# Shaping a nanobody around a helical phenylalanine

A phenylalanine on a helix, with a glutamate about a turn to one side and an arginine a turn to the other, marks the site discussed here. The target is the cytotoxic translational repressor of a toxin-antitoxin stability system from Candidatus Desulfovibrio trichonymphae, and the binder is a 124-residue nanobody.

Target sequence: MWTVKIHKKVKKTLKAPPVPVQKAVELLTFELRAGGPVAGTWPNYGKLGDNKHHCHLKKGKPAYVAVWLEVKKETQTIEVTYVGTHGKAPY

Starting nanobody: QVQLQESGGGLVQTGGSLRLSCKASGRTFSRMVFAWSRQAPGKQREFVASINLRTGTIYYSGSVKGRFTVSRDNAKETVYLQMNDLKPEDSAVYYCAAFELLDPFFFLPEKDYWGRGTQVTVSS

In silico complex, binder last:
């Protein structure tokens, strides 16, 4: 099983997105805890580097995305580092 | 500390049904989030379903939605997974997990507890 942490910056803003986006984050977090950092069934899922991943959280506009890191290879730890609109994403 | 015991696994034919139970022992049953996951041999573990016992919010993975139902019995401190219309690809070890939350509105777990698993085998 994987440990999923939410970066404190993300925690401060988790309730700001529309409710459907909040629910998508919760579902994504359950899936990451169970199966690890690869979320191939999510819209626009892709790797952004060695241990950095992203996906879209809903279809349509404005686009919301999540970004997460595989923090430690051997400890199976993921950290969600961004949830927000695509235009402000750190990639 | 919370201890989890899964039961109800077994052998069933395609199209059949099983009901899994996750008995929790410890404090705070009604304030937790419970989740089911599963793992088939040689495959990555995958999320199946969850229930937030405080809010009643339920999630299902796409692969089980419409066939599986999660529920609870507060008096027995037990969460259930009703699995209908079972298929061979549902064969796996099924795990129950429980999560203590800081924020009952949003899933931000502070502590995780995991059961040992129960085997489900669906024959052709």
């Amino acid at each position: 099983m994987w440990t999923v942490k939410i970066h404190k910056k993300v925690k401060k803003t988790l309730k700001a997105p529309p409710v459907p986006v909040q629910k998508a984050v919760e579902l994504l977090t359950f899936e990451l805890r169970a199966g690890g950092p690869v979320a191939g069934t999510w819209p626009n899922y892709g790797k952004l580097g060695d241990n950095k991943h992203h996906c879209h959280l809903k279809k349509g506009k404005p686009a919301y995305v999540a970004v997460w890191l595989e923090v430690k290879k051997e400890t199976q730890t993921i950290e969600v580092t961004y949830v927000g609109t695509h235009g402000k994403a750190p990639y | 500390q919370v201890q989890l015991q899964e039961s109800g696994g077994g052998l069933v034919q395609t199209g059949g049904s099983l009901r899994l139970s996750c008995k929790a022992s410890g404090r705070t049953f009604s304030r937790m989030v419970f989740a089911w996951s599963r793992q088939a041999p040689g495959k990555q573990r995958e999320f199946v379903a969850s229930i937030n016992l405080r809010t009643g919010t339920i999630y299902y993975s796409g692969s089980v939605k419409g066939r599986f139902t999660v529920s609870r019995d507060n008096a027995k401190e037990t969460v259930y997974l009703q699995m209908n219309d079972l298929k061979p690809e549902d064969s796996a070890v099924y795990y129950c997990a429980a999560f203590e939350l800081l924020d009952p509105f949003f899933f931000l777990p502070e502590k995780d507890y995991w059961g040992r698993g129960t085997q489900v085998t669906v024959s052709s």

All structures, and every verdict on whether a change helps, harms or preserves binding, are computed rather than measured. Numbering runs sequentially along each chain, not by an antibody scheme. Each candidate is compared with its parent, the best design so far.

At the start, the binder's Val33, Ala35, Phe47, Ser50, Tyr59 and Phe107 gather around target Phe30. From CDR3, Asp103 forms a salt bridge with target Lys15, and Asp112 with target Arg33.

## CDR3 and the rim of the site

The first candidate, A35G with L108E, is computed to be unfavorable. In the parent, Ala35 in CDR1 rests against target Phe30, and Leu108 in CDR3 covers target Ile6 and Leu14. The variant cannot be placed reliably on the target. Lost hydrophobic packing is a plausible cause, but neither change can be singled out.

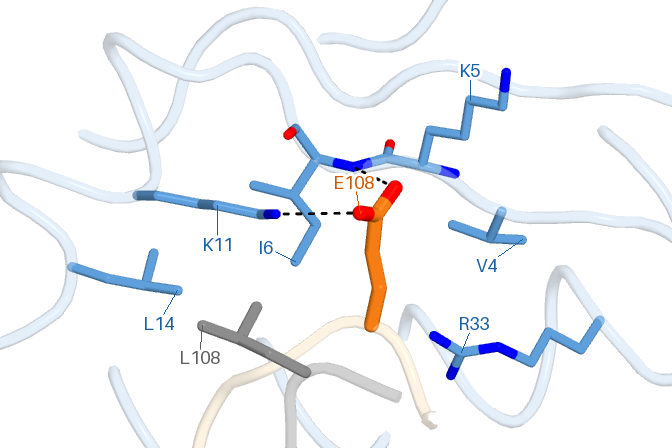
L108E near target Ile6, Lys11 and Leu14, with the old side chain gray, the new one orange and target residues blue. The close-ups each come from a single predicted structure, whose polar contacts are dashed; the text goes by what most predictions agree on, which may be fewer bonds.

Pairing F99E with D112Q in CDR3 is also computed to be unfavorable. Both original residues engage target Arg33, Phe99 by packing and Asp112 by charge. Glutamate could in principle pair with that arginine, but no dependable complex emerges to show it. Disturbing both partners at once may be the problem.

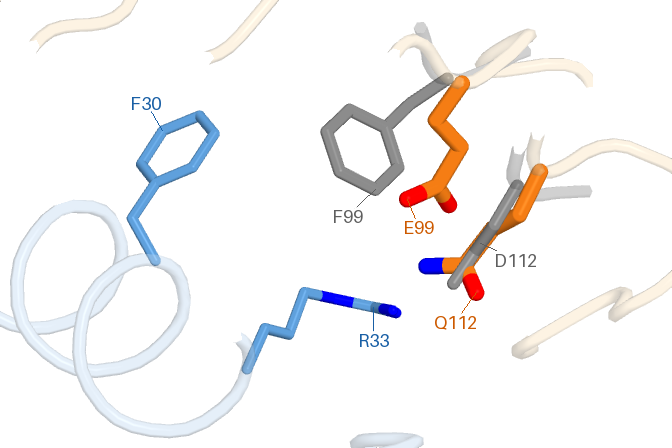
F99E and D112Q beside target Phe30 and Arg33, with the variant laid onto the parent's pose.

S50G in CDR2, with F107D and L108D in CDR3, is computed to be favorable, and all three are carried forward. Gly50 only grazes target Phe30, where serine packed. Phe107 lay against target Glu26, Thr29, Phe30 and Arg33, with a backbone hydrogen bond to Glu26, whereas Asp107 forms a salt bridge with target Lys11. Asp108 gives up the leucine's packing and finds no lasting partner.

Elsewhere, binder Asn52 gains a hydrogen bond to target Glu26 and binder Thr57 meets target Lys23, while binder Asp103 loses its bridge. The loop probably resettles so that an acid can use the target's lysine-rich edge, though the credit belongs to the whole set.

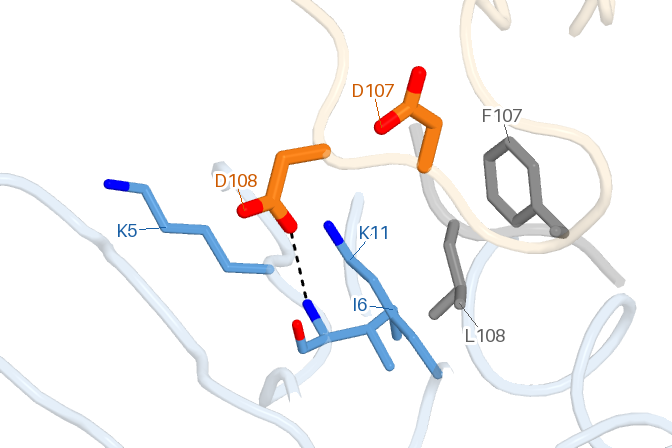
F107D and L108D near target Lys5, Ile6 and Lys11, with the old binder laid onto the new pose.

For N52K in CDR2 plus F106Y in CDR3, the computed effect is neutral, so the parent stays. Lys52 turns the hydrogen bond with target Glu26 into a salt bridge. Tyr106 keeps the ring's contact with target Leu14 and also reaches Lys15. Binder Thr57 leaves target Lys23, which may offset these gains.

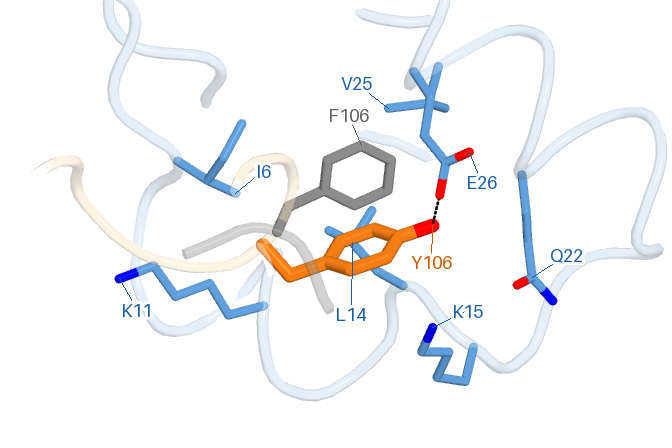
F106Y among target residues including Leu14, Lys15 and Glu26.

## Around the target's Phe30 helix

On its own, V33P in CDR1 is computed to be strongly unfavorable. Proline touches target Phe30 as valine did, and binder Phe99 now reaches that ring too, so the contacts do not explain the drop. Proline restricts the backbone and lacks an amide hydrogen, which may strain this part of the nanobody.

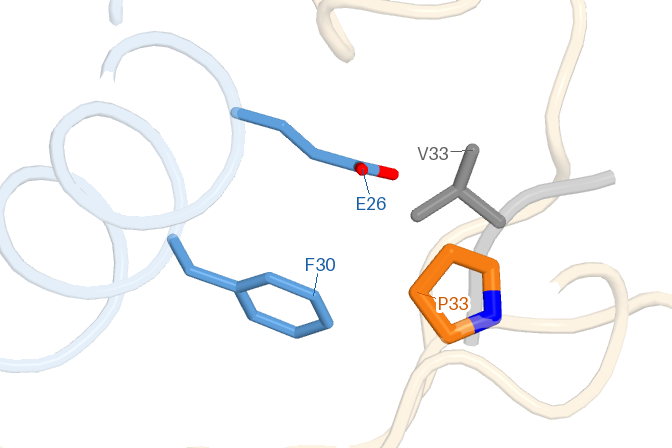
V33P beside target Glu26 and Phe30.

A35P in CDR1 with D108T in CDR3 is likewise computed to be strongly unfavorable. Pro35 retains little of alanine's contact with target Phe30. Thr108, unlike the unpartnered aspartate, hydrogen bonds to the backbone of target Val4. Binder Asp107 adds packing against target Lys11 and a backbone hydrogen bond to target Arg33. A poorly fitting proline may outweigh these additions, but it is not tested alone.

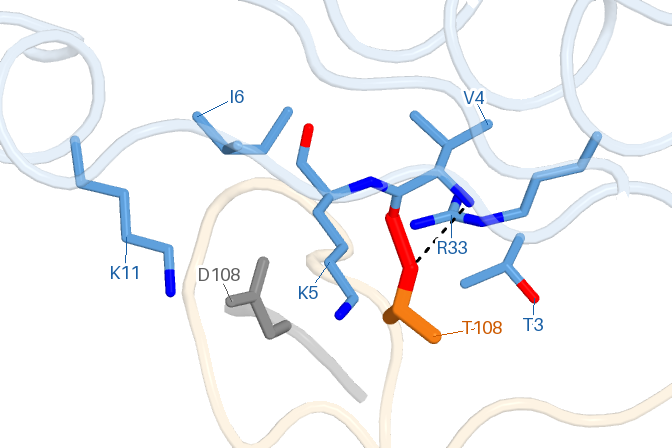
D108T near target Thr3, Val4, Lys5 and Ile6.

A candidate combining N52S and Y59S in CDR2 with P109K in CDR3 is computed to be unfavorable by a wide margin. In the parent, Tyr59 lies across target Lys23, Glu26, Leu27 and Phe30, and both it and Asn52 hydrogen bond to target Glu26. Binder Pro109 merely brushes target Val4. The variant's placement is uncertain, but serine is too small to span that helical surface, making the lost tyrosine a reasonable suspect.

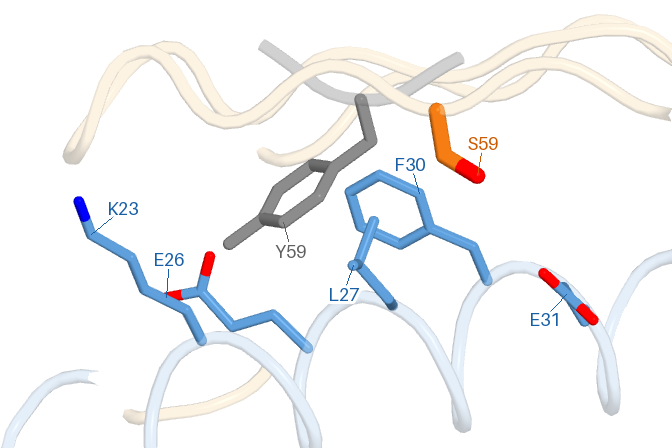
Y59S facing target Lys23, Glu26, Leu27, Phe30 and Glu31.

Together, I51Y in CDR2 and P104E in CDR3 are computed to be favorable, and both enter the parent. Position 51 has only marginal contact with target Phe30 before and after. Pro104 had no consistent partner, whereas Glu104 forms a salt bridge with target Lys15. That charge pair is the likelier explanation, although an indirect effect of Tyr51 cannot be excluded.

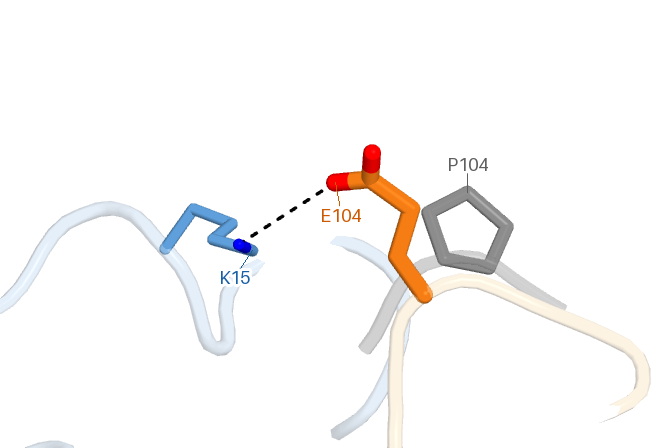
P104E beside target Lys15.

The single change Y59W is computed to be strongly unfavorable. Tyrosine combines packing along the target helix with a hydrogen bond to its Glu26, and the tryptophan variant yields no trustworthy arrangement. Being aromatic is apparently not enough here: the position seems to need tyrosine's particular size, its hydroxyl, or both.

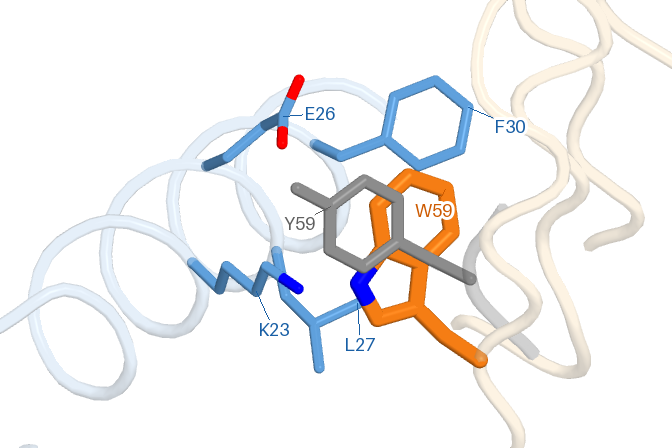
Y59W facing target Lys23, Glu26, Leu27 and Phe30.

With G50F in CDR2 and D103Q in CDR3, the computed result is again very unfavorable. The parent's Gly50 only skims target Phe30, as its Asp103 does target Lys11, so there is little direct contact to lose. The variant has no well-defined complex. A bulky ring at position 50 may crowd the space that target Phe30 occupies, though the lost charge could also matter.

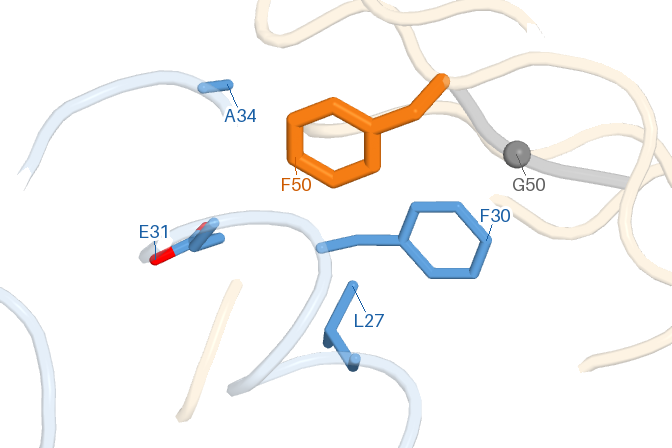
G50F near target Leu27, Phe30, Glu31 and Ala34.

## CDR3 and the target's basic residues

Three CDR3 changes, F105L, D107E and P109L, are together computed to be unfavorable. Leu105 preserves the contact with target Leu14. Glu107 lies against target Lys11 without aspartate's salt bridge, and Leu109 trades proline's packing on target Thr3 and Lys5 for a glancing touch of Arg33. Either loss could be responsible. Keeping a charge does not guarantee keeping its salt bridge.

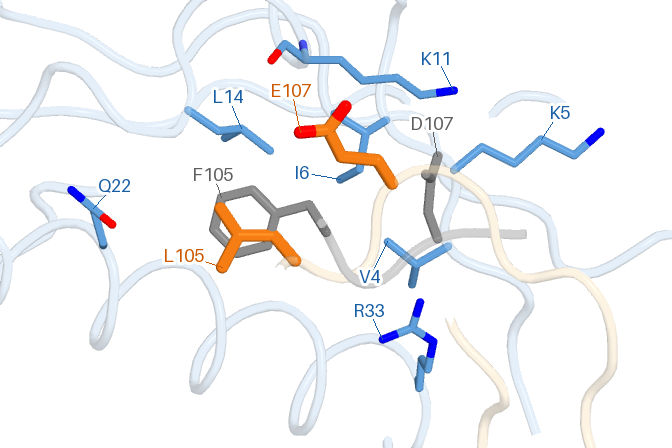
D107E and F105L near target Lys5, Lys11, Leu14 and Arg33.

V33P combined with the reversion D107F is computed to be strongly unfavorable. It replaces the valine against target Phe30 and the acid paired with target Lys11, and the new contacts cannot be assigned with confidence. Since V33P alone already carries a large predicted penalty, this says little about Phe107.

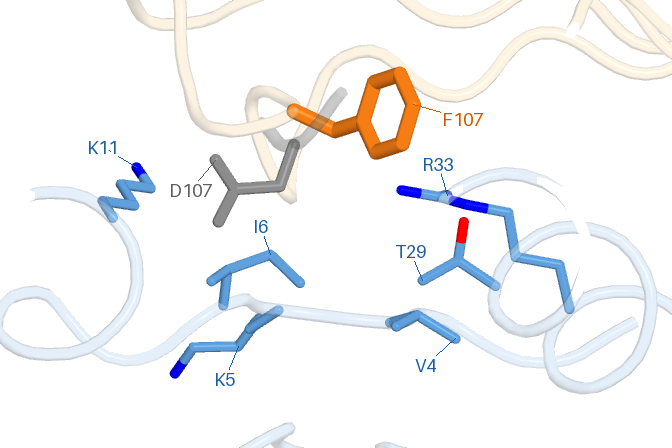
D107F near target Lys11, Thr29 and Arg33, with the variant laid onto the parent's pose.

F99Y, E104D and F106G, all in CDR3, are computed to be neutral as a set and are not kept. Phe99 touches target Phe30 and Arg33 in this parent, while Tyr99 retains only the arginine. Asp104 still bridges to target Lys15, and Gly106 drops the phenylalanine's contact with target Thr29. Either acid seems workable at 104, and the ring at 106 looks dispensable in this setting.

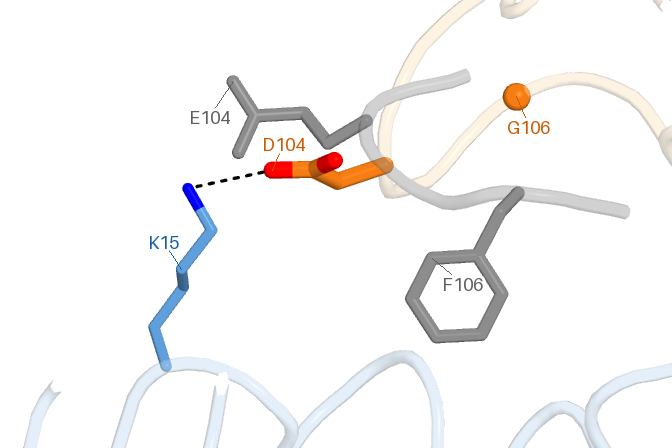
F106G and E104D with target Lys15, the old binder laid onto the new pose.

F99I with D112Q also leaves the computed result about level, and the parent is retained. Ile99 stays against target Arg33 but loses Phe30. Gln112 exchanges the salt bridge to target Arg33 for a hydrogen bond to the backbone of target Val4. This hints that glutamate at 99 was the trouble in the earlier F99E and D112Q pair, although the parents differ.

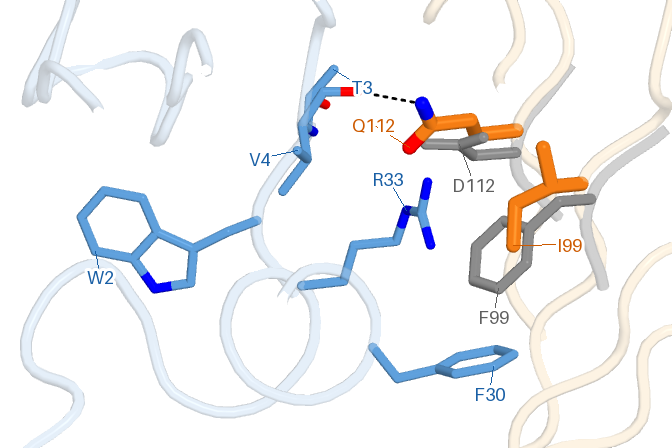
D112Q and F99I near target Thr3, Val4, Phe30 and Arg33.

## The Glu26 edge and CDR1

N52K paired with D112Q is computed to be favorable, giving a new parent. Lys52 keeps asparagine's packing against target Glu26 and replaces its hydrogen bond with a salt bridge. Gln112 loses the bridge to target Arg33 and just brushes Thr3. Binder Phe105 and Asp107 gain packing on target Lys11 and Lys5 respectively, while binder Thr57 leaves target Lys23. Complementing the glutamate's charge plausibly helps, but each change has also appeared in a neutral candidate, so the benefit seems to depend on context.

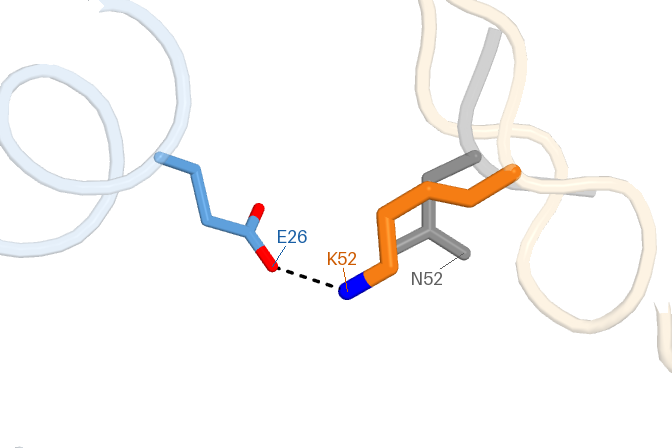
N52K beside target Glu26.

M32L, alone in CDR1, is computed to be favorable and is kept. Neither methionine nor leucine makes a persistent contact with the target. Elsewhere, binder Phe106 gains packing against target Glu26, and binder Gln112 a hydrogen bond to target Thr3. The effect is presumably indirect, perhaps through how the loops settle against each other.

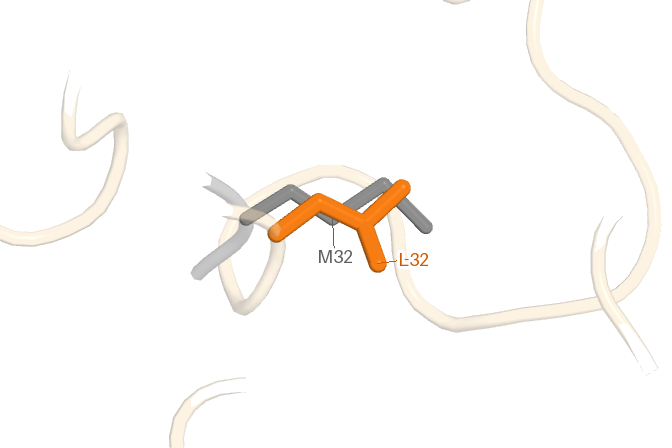
M32L, with no target residue close enough to be drawn.

## The interface as a whole

The best design carries M32L, S50G, I51Y, N52K, P104E, F107D, L108D and D112Q, a combination computed to be strongly favorable relative to the start, with a confidently predicted interface.

Final nanobody: QVQLQESGGGLVQTGGSLRLSCKASGRTFSRLVFAWSRQAPGKQREFVAGYKLRTGTIYYSGSVKGRFTVSRDNAKETVYLQMNDLKPEDSAVYYCAAFELLDEFFDDPEKQYWGRGTQVTVSS

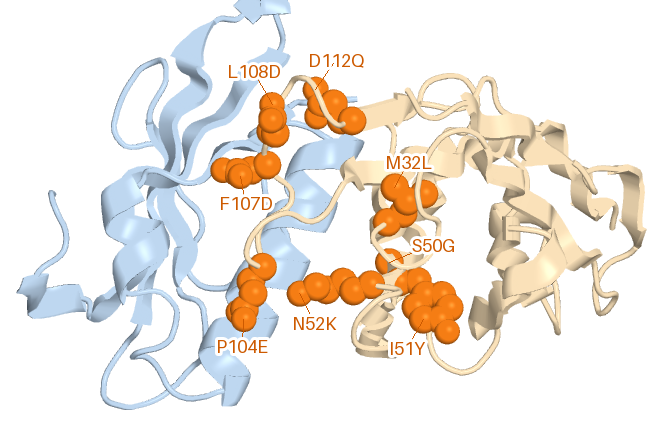
The final complex, with the target pale blue, the binder pale orange and side chains that differ from the start as orange spheres.

The predictions favor a binder that cradles target Phe30 with Val33, Ala35, Phe47 and Tyr59, while keeping position 50 small. Tyr59 also hydrogen bonds to target Glu26, which a lysine at binder position 52 can complement. The framework contacts from Gln44, Arg45, Phe47 and Trp114 are part of the modelled interface, but those positions are never varied.

In CDR3, the predictions favor acids facing the target's lysines: aspartate at 107 for Lys11, and glutamate or aspartate at 104 for Lys15. Binder position 99 accepts an aromatic or aliphatic side chain against target Arg33, and a salt bridge to that arginine appears optional. They argue against proline at binder position 33 and against replacing Tyr59. With less certainty, because these changes come only in combinations, they also disfavor proline at 35, a bulky ring at 50, an acid at 99 and the longer glutamate at 107.